The starting design is a 124-residue nanobody directed at ubiquitin-conjugating enzyme E2 6, and the prediction cannot say with confidence where on this target it sits. All structures and outcomes here are computed, and none has been tested at the bench.

Target sequence: MASKQAHKRLMKEHADLNKAPPPFIIARPKESDILEWHYIIRGPPDTPYEGGEFWGTVIFPADYPFKPPGIKMLTPSGRFQPDRKICTSMSDYHPGSWNPAWSVATILTGLLSFMVGDEMTTGSVRSSDADRRIYAKRSHAYNMLSPFETHGPLSITS

Starting nanobody: AVQLQASGGGFVQPGGSLRLSCAASGFVFIIYVMGWFRQAPGKEREFVSYISPNSGDTYYEDSVKGRFTISRDNSKNTVYLQMNSLRAEDTATYYCAATNPLLDPGRAEEYSYWGQGTQVTVSS

Residues are numbered sequentially along each chain, not by an antibody scheme. Every substitution is made in the binder, on the best design so far, called the current lead.

## Variant 1

What happens on changing isoleucine 31 to tyrosine in CDR1 and asparagine 54 to glycine in CDR2, when neither has a defined partner on the target?

Result: Computed binding goes down, and the starting design remains the current lead. The variant has no reliable placement either, so contacts cannot explain the loss.

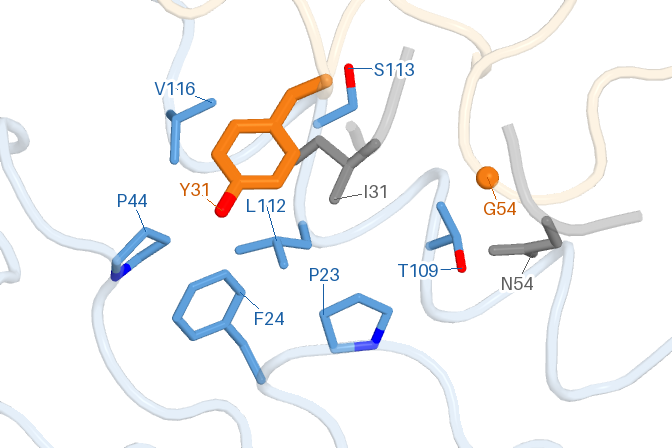
Isoleucine 31 to tyrosine and asparagine 54 to glycine, with old side chains gray, new ones orange, and target residues including Phe24, Thr109 and Ser113 blue. Dashes in these pictures mark polar contacts in a single prediction; only those that persist from model to model count as bonds in the text.

## Variant 2

The contacts of Val28, in CDR1, are also undefined. What does changing valine 28 to phenylalanine do?

Result: With the larger, aromatic side chain, computed binding goes down, and the substitution is dropped. The nanobody's position stays too uncertain to suggest a reason.

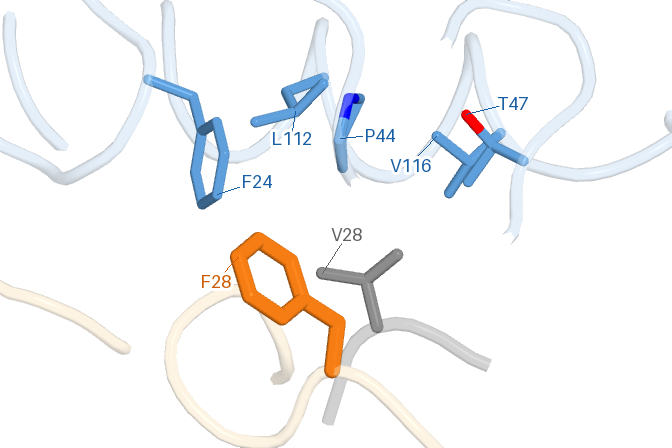
Valine 28 to phenylalanine, shown with target Phe24, Pro44 and Val116.

## Variant 3

In CDR3, Leu102 likewise has no established partner. How does changing leucine 102 to methionine fare?

Result: Computed binding goes up, and this becomes the current lead. The nanobody now has a defined position, with Met102 against target Trp102, Ile107 and Gly110. The flexible, nonpolar methionine may adapt well to this hydrophobic patch, where glycine leaves room on the helix surface.

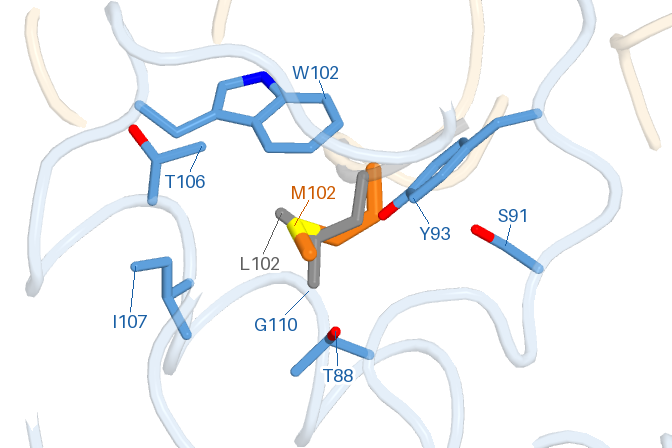
Leucine 102 to methionine, with target Trp102, Thr106, Ile107 and Gly110.

## Variant 4

Tyr32 in CDR1 only grazes target Ser113 and Val116, and Gly106 in CDR3 makes no lasting contact. What comes of changing tyrosine 32 to histidine and glycine 106 to isoleucine?

Result: Computed binding goes up sharply, and both substitutions are carried forward. His32 rests against target Ser113 and hydrogen-bonds to it, while binder Ile106 finds no consistent partner. The gain comes despite two lost hydrogen bonds, from the Ile31 backbone to target Ser113 and from Asn54 to the backbone of target Ala105. Histidine's compact, polar ring probably suits the serine hydroxyl, though this pair does not isolate its effect.

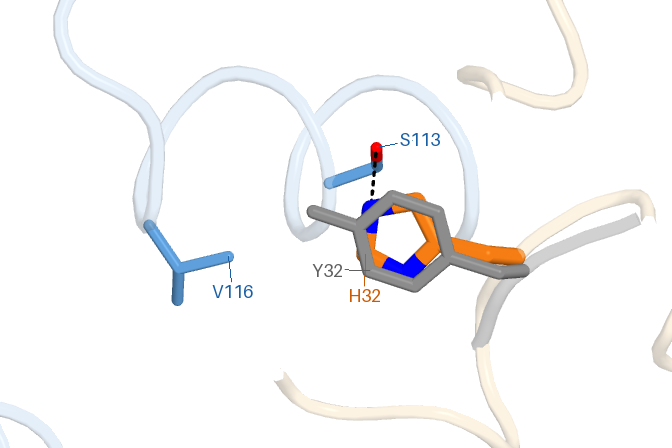
Tyrosine 32 to histidine, with target Ser113 and Val116.

## Variant 5

The binder's Met102 now lies against target Met90, Trp102, Ile107 and Gly110. What follows from changing methionine 102 to asparagine?

Result: Computed binding goes down steeply, so methionine stays. Of those four partners, Asn102 keeps only Met90, and a new contact between binder Val28 and target Val116 does not compensate. A short, polar amide is probably a poor match for this patch, which offers little to replace its hydrogen bonds with water.

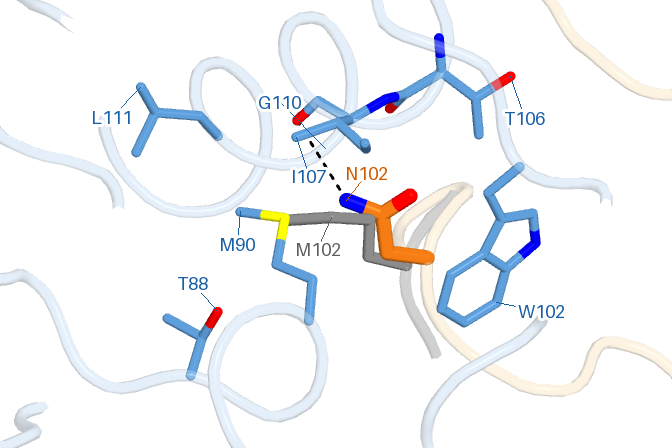
Methionine 102 to asparagine, with target Met90, Trp102, Ile107 and Gly110.

## Variant 6

In CDR1, Val28 touches target Pro44, and Ile30 rests on target Pro23 and Phe24. What is the effect of changing valine 28 to serine and isoleucine 30 to tyrosine?

Result: The pair sends computed binding far down and is discarded. The nanobody can no longer be placed reliably. Serine may give up nonpolar contact with the proline, and tyrosine may be too bulky for the isoleucine's place, but the two effects cannot be separated.

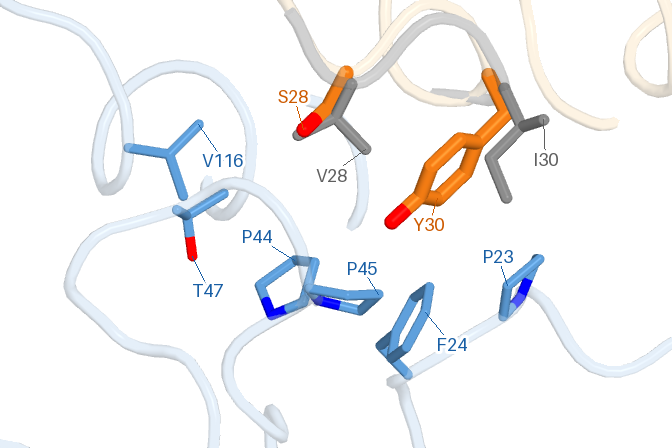
Valine 28 to serine and isoleucine 30 to tyrosine, with target Pro23, Phe24 and Pro44.

## Variant 7

Binder Met102 contacts target Met90, Trp102, Ile107 and Gly110, while binder Ile106 has no regular partner. What about changing methionine 102 to leucine and isoleucine 106 to arginine?

Result: Computed binding holds about level, and the current lead is kept. Leu102 covers much the same patch, exchanging target Met90 for Thr106, and Arg106 does not settle on the target. Methionine's earlier advantage over leucine may depend on the rest of the binder, or the arginine may offset a difference.

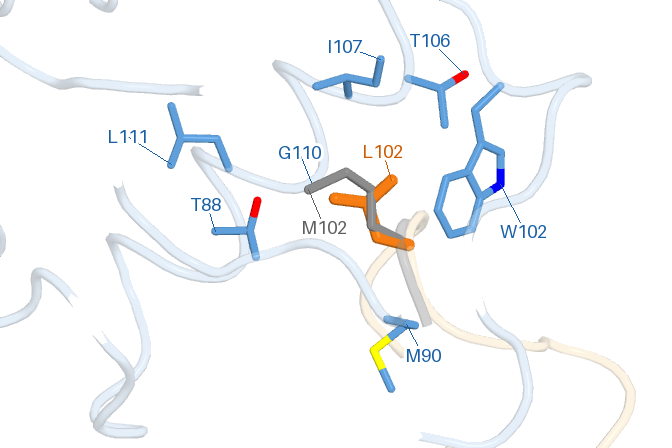
Methionine 102 to leucine, with target Met90, Trp102, Thr106 and Ile107.

## Variant 8

Ile31 in CDR1 nestles among target Phe24, Thr109, Leu112 and Ser113. How does the design respond to changing isoleucine 31 to histidine?

Result: Computed binding goes down a long way, and isoleucine is retained. The prediction loses any clear placement for the nanobody. A flat, polar ring probably cannot fill this largely hydrophobic site as a branched aliphatic side chain does.

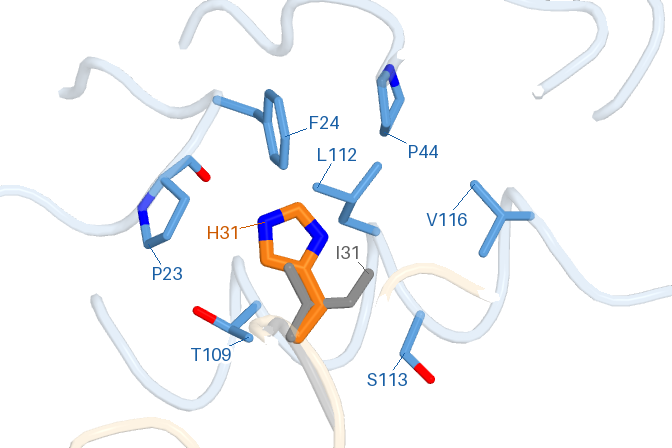
Isoleucine 31 to histidine, laid onto the earlier design's pose, with target Phe24, Thr109, Leu112 and Ser113.

## Variant 9

In CDR3, Met102 sits against target Met90, Trp102, Ile107 and Gly110, while Leu103 only brushes the tryptophan. What happens on changing methionine 102 to valine and leucine 103 to tyrosine?

Result: Computed binding goes up by a wide margin, making this the current lead. Val102 meets target Trp102, Thr106 and Gly110, and Tyr103 lies against target Glu119 and hydrogen-bonds to it. Valine seems to preserve enough nonpolar contact while tyrosine adds a polar link that leucine cannot make, although the gain belongs to the pair.

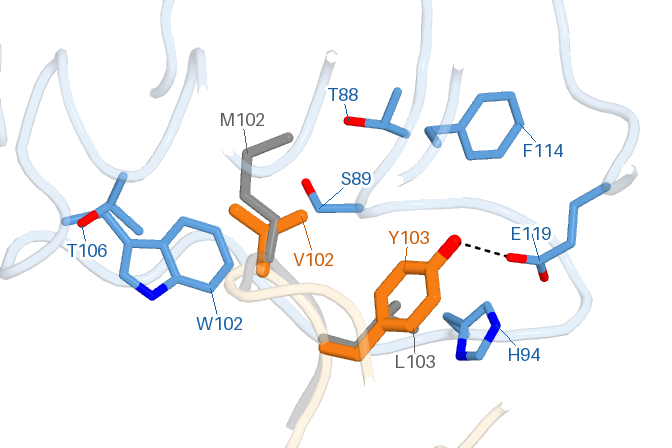
Methionine 102 to valine and leucine 103 to tyrosine, with target Trp102, Thr106 and Glu119.

## Variant 10

Binder His32 hydrogen-bonds to target Ser113, and Val102 touches target Trp102, Thr106 and Gly110. What if both return to their starting identities, histidine 32 to tyrosine and valine 102 to leucine?

Result: Computed binding goes down heavily, and neither reversal is kept. Tyr32 still touches target Ser113 but makes no hydrogen bond to it, and binder Asn100 loses its own bond to that serine, although the Ile31 backbone gains one. Leu102 adds target Ile107, and Tyr103 picks up target Met90. Since leucine was tolerated in variant 7, the disturbed bonding around the serine is the likelier cause.

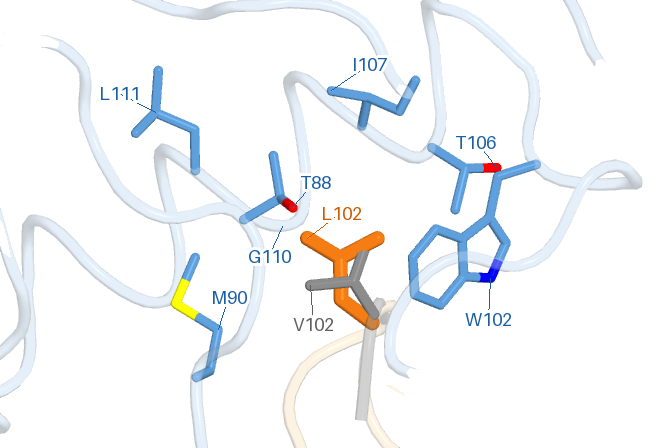
Valine 102 to leucine, with target Trp102, Thr106, Ile107 and Gly110.

## Variant 11

Binder Val28 rests on target Pro44, and Asn54 hydrogen-bonds to target Thr109. What comes of changing valine 28 to leucine and asparagine 54 to tyrosine?

Result: The current lead stands, because computed binding goes down. Leu28 reaches target Phe24 and Leu112 as well as Pro44, but binder Ile31 loses touch with Phe24. Tyr54 gives up the threonine bond and lies against target Pro22. The new contacts may be worth less than those they displace.

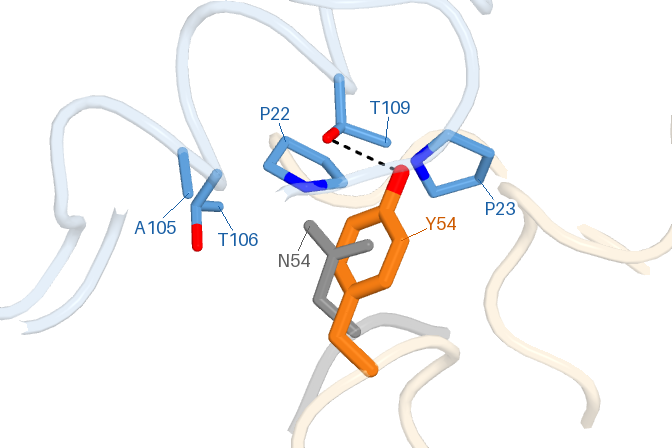
Asparagine 54 to tyrosine, with target Pro22, Ala105 and Thr109.

## Variant 12

In CDR1, Val28 meets target Pro44, and Ile31 meets target Phe24, Thr109, Leu112 and Ser113. How does changing valine 28 to methionine and isoleucine 31 to serine turn out?

Result: Computed binding goes down sharply, and both substitutions are set aside. The nanobody's position becomes uncertain. A small, polar serine probably leaves the isoleucine's hydrophobic site unfilled, though the longer methionine may contribute too.

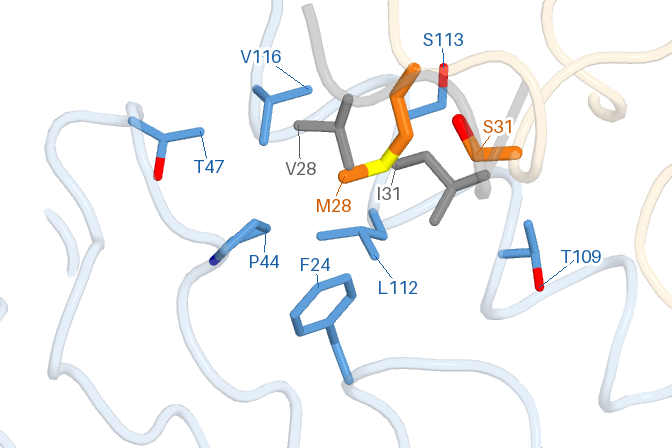
Valine 28 to methionine and isoleucine 31 to serine, with target Phe24, Pro44 and Leu112.

## Variant 13

Target Pro44 is the only steady partner of binder Val28. What does changing valine 28 to alanine do?

Result: This takes computed binding far down, so valine stays. Ala28 still touches the proline, so the contacts do not account for a loss this large. Valine's two extra carbons may give a snugger fit or help hold the loop's shape.

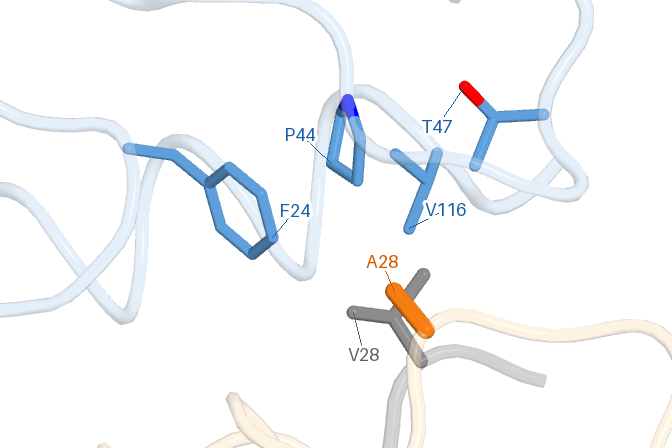
Valine 28 to alanine, with target Phe24, Pro44, Thr47 and Val116.

## Variant 14

With binder Ile31 now seated among target Phe24, Thr109, Leu112 and Ser113, what is the effect of changing isoleucine 31 to tyrosine on its own?

Result: Computed binding goes down steeply, and the current lead is unchanged. No dependable placement emerges, perhaps because the ring is too large for the site. Together with the histidine and serine variants, this suggests that both the shape and the nonpolar character of isoleucine matter.

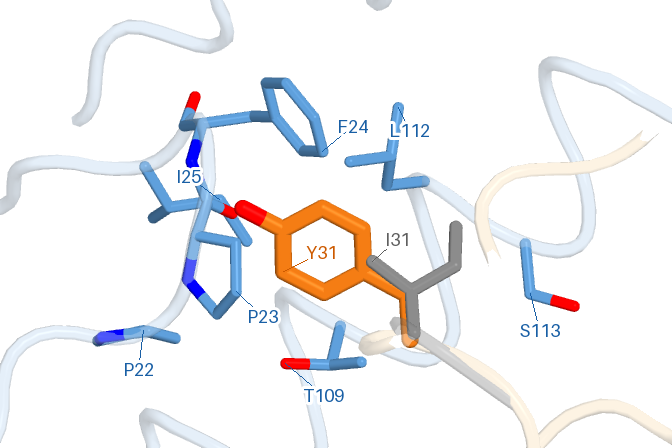
Isoleucine 31 to tyrosine, laid onto the earlier design's pose, with target Phe24, Thr109, Leu112 and Ser113.

## Variant 15

Binder His32 and Asn54 hydrogen-bond to target Ser113 and Thr109, respectively. What follows from changing histidine 32 to threonine and asparagine 54 to histidine?

Result: Computed binding goes down greatly, and the pair is dropped. Thr32 makes no lasting contact, and binder Asn100 again loses its bond to target Ser113. His54 shifts to target Ala20, Pro21 and Pro22, hydrogen-bonding to the alanine's backbone. Threonine may be too short to reach the serine, and the new contacts apparently cannot replace the bonds to the helix.

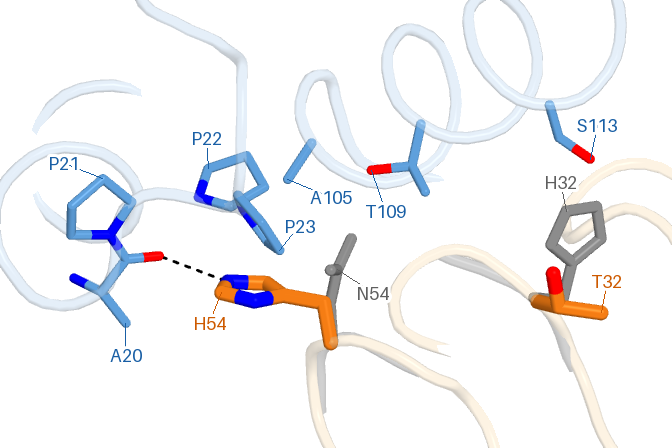
Histidine 32 to threonine and asparagine 54 to histidine, with target Ala20, Pro22, Thr109 and Ser113.

## Variant 16

Binder Ile30 lies on target Pro23 and Phe24, while Tyr103 hydrogen-bonds to target Glu119. What about changing isoleucine 30 to valine and tyrosine 103 to leucine?

Result: Computed binding goes down, and neither substitution is adopted. Val30 keeps both partners and binder Val28 gains target Val116, but Leu103 only skims target Trp102. Losing the glutamate bond is the most visible explanation, although the smaller valine may also cost something.

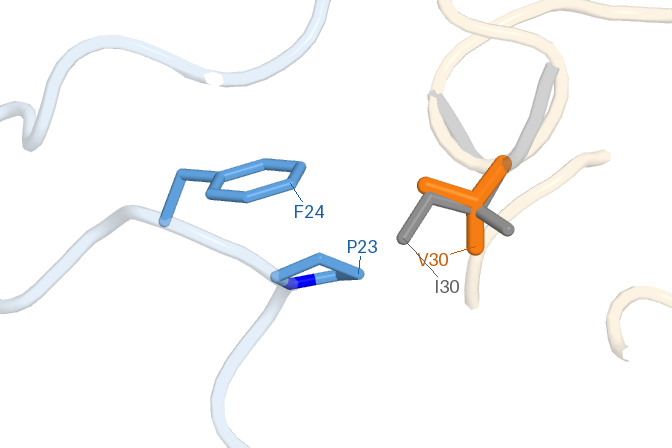
Isoleucine 30 to valine, with target Pro23 and Phe24.

## Variant 17

In CDR3, Val102 touches target Trp102, Thr106 and Gly110, and Tyr103 bonds to target Glu119. What happens on changing valine 102 to tyrosine and tyrosine 103 to asparagine?

Result: Computed binding goes down by a wide margin, leaving the current lead in place. Tyr102 lies against target Thr88, Met90, Ile107, Gly110, Leu111 and Phe114. It hydrogen-bonds to the backbones of Ile107 and Leu111, and through its own backbone to target Ser89. However, Asn103 has no stable partner, binder His32 no longer presses against target Ser113, and binder Asn100 loses both its contact and its hydrogen bond with target Gly110. The bulky ring may gain its contacts by pushing its neighbours out of place, with the lost glutamate bond adding to the cost.

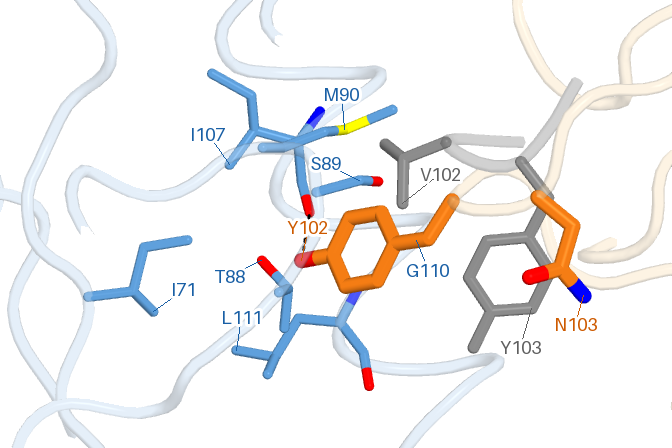
Valine 102 to tyrosine and tyrosine 103 to asparagine, with target Ser89, Met90, Ile107 and Leu111.

## Which design comes out best?

Variant 9 is the best overall, with a confidently predicted interface and computed binding far above the start. Its net substitutions are tyrosine 32 to histidine, leucine 102 to valine, leucine 103 to tyrosine and glycine 106 to isoleucine.

Final nanobody: AVQLQASGGGFVQPGGSLRLSCAASGFVFIIHVMGWFRQAPGKEREFVSYISPNSGDTYYEDSVKGRFTISRDNSKNTVYLQMNSLRAEDTATYYCAATNPVYDPIRAEEYSYWGQGTQVTVSS

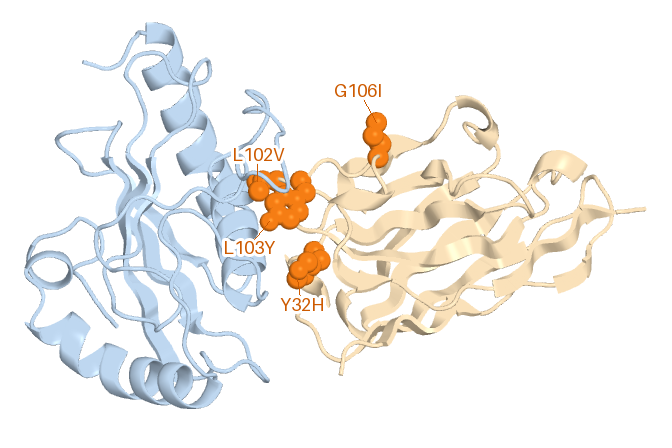
The whole final complex, with the target pale blue, the binder pale orange and the side chains that differ from the start as orange spheres.

## What does this target want from a binder?

The predictions favor a binder that covers the target helix around Thr109, Gly110 and Ser113, and the nearby loops, with medium-sized nonpolar side chains. In CDR1, that means Val28 on target Pro44, Ile30 on target Pro23 and Phe24, and Ile31 between that phenylalanine and the helix. In CDR3, Pro101 lies over target Thr109 and Gly110, and Val102 meets target Trp102. Methionine and leucine also serve at binder position 102 in some backgrounds.

They also favor polar side chains that can reach specific hydrogen-bond partners: His32 to target Ser113, Asn100 to the same serine and the backbone of target Gly110, Asn54 to target Thr109, and Tyr103 to target Glu119. Binder position 106 makes no steady contact, and no preference there is established.

The predictions argue against rings at binder position 31, alanine at 28 and asparagine at 102, each tested alone. Paired substitutions also caution against giving up His32, Asn54 or Tyr103, and against larger side chains that add contacts while disrupting those already in place.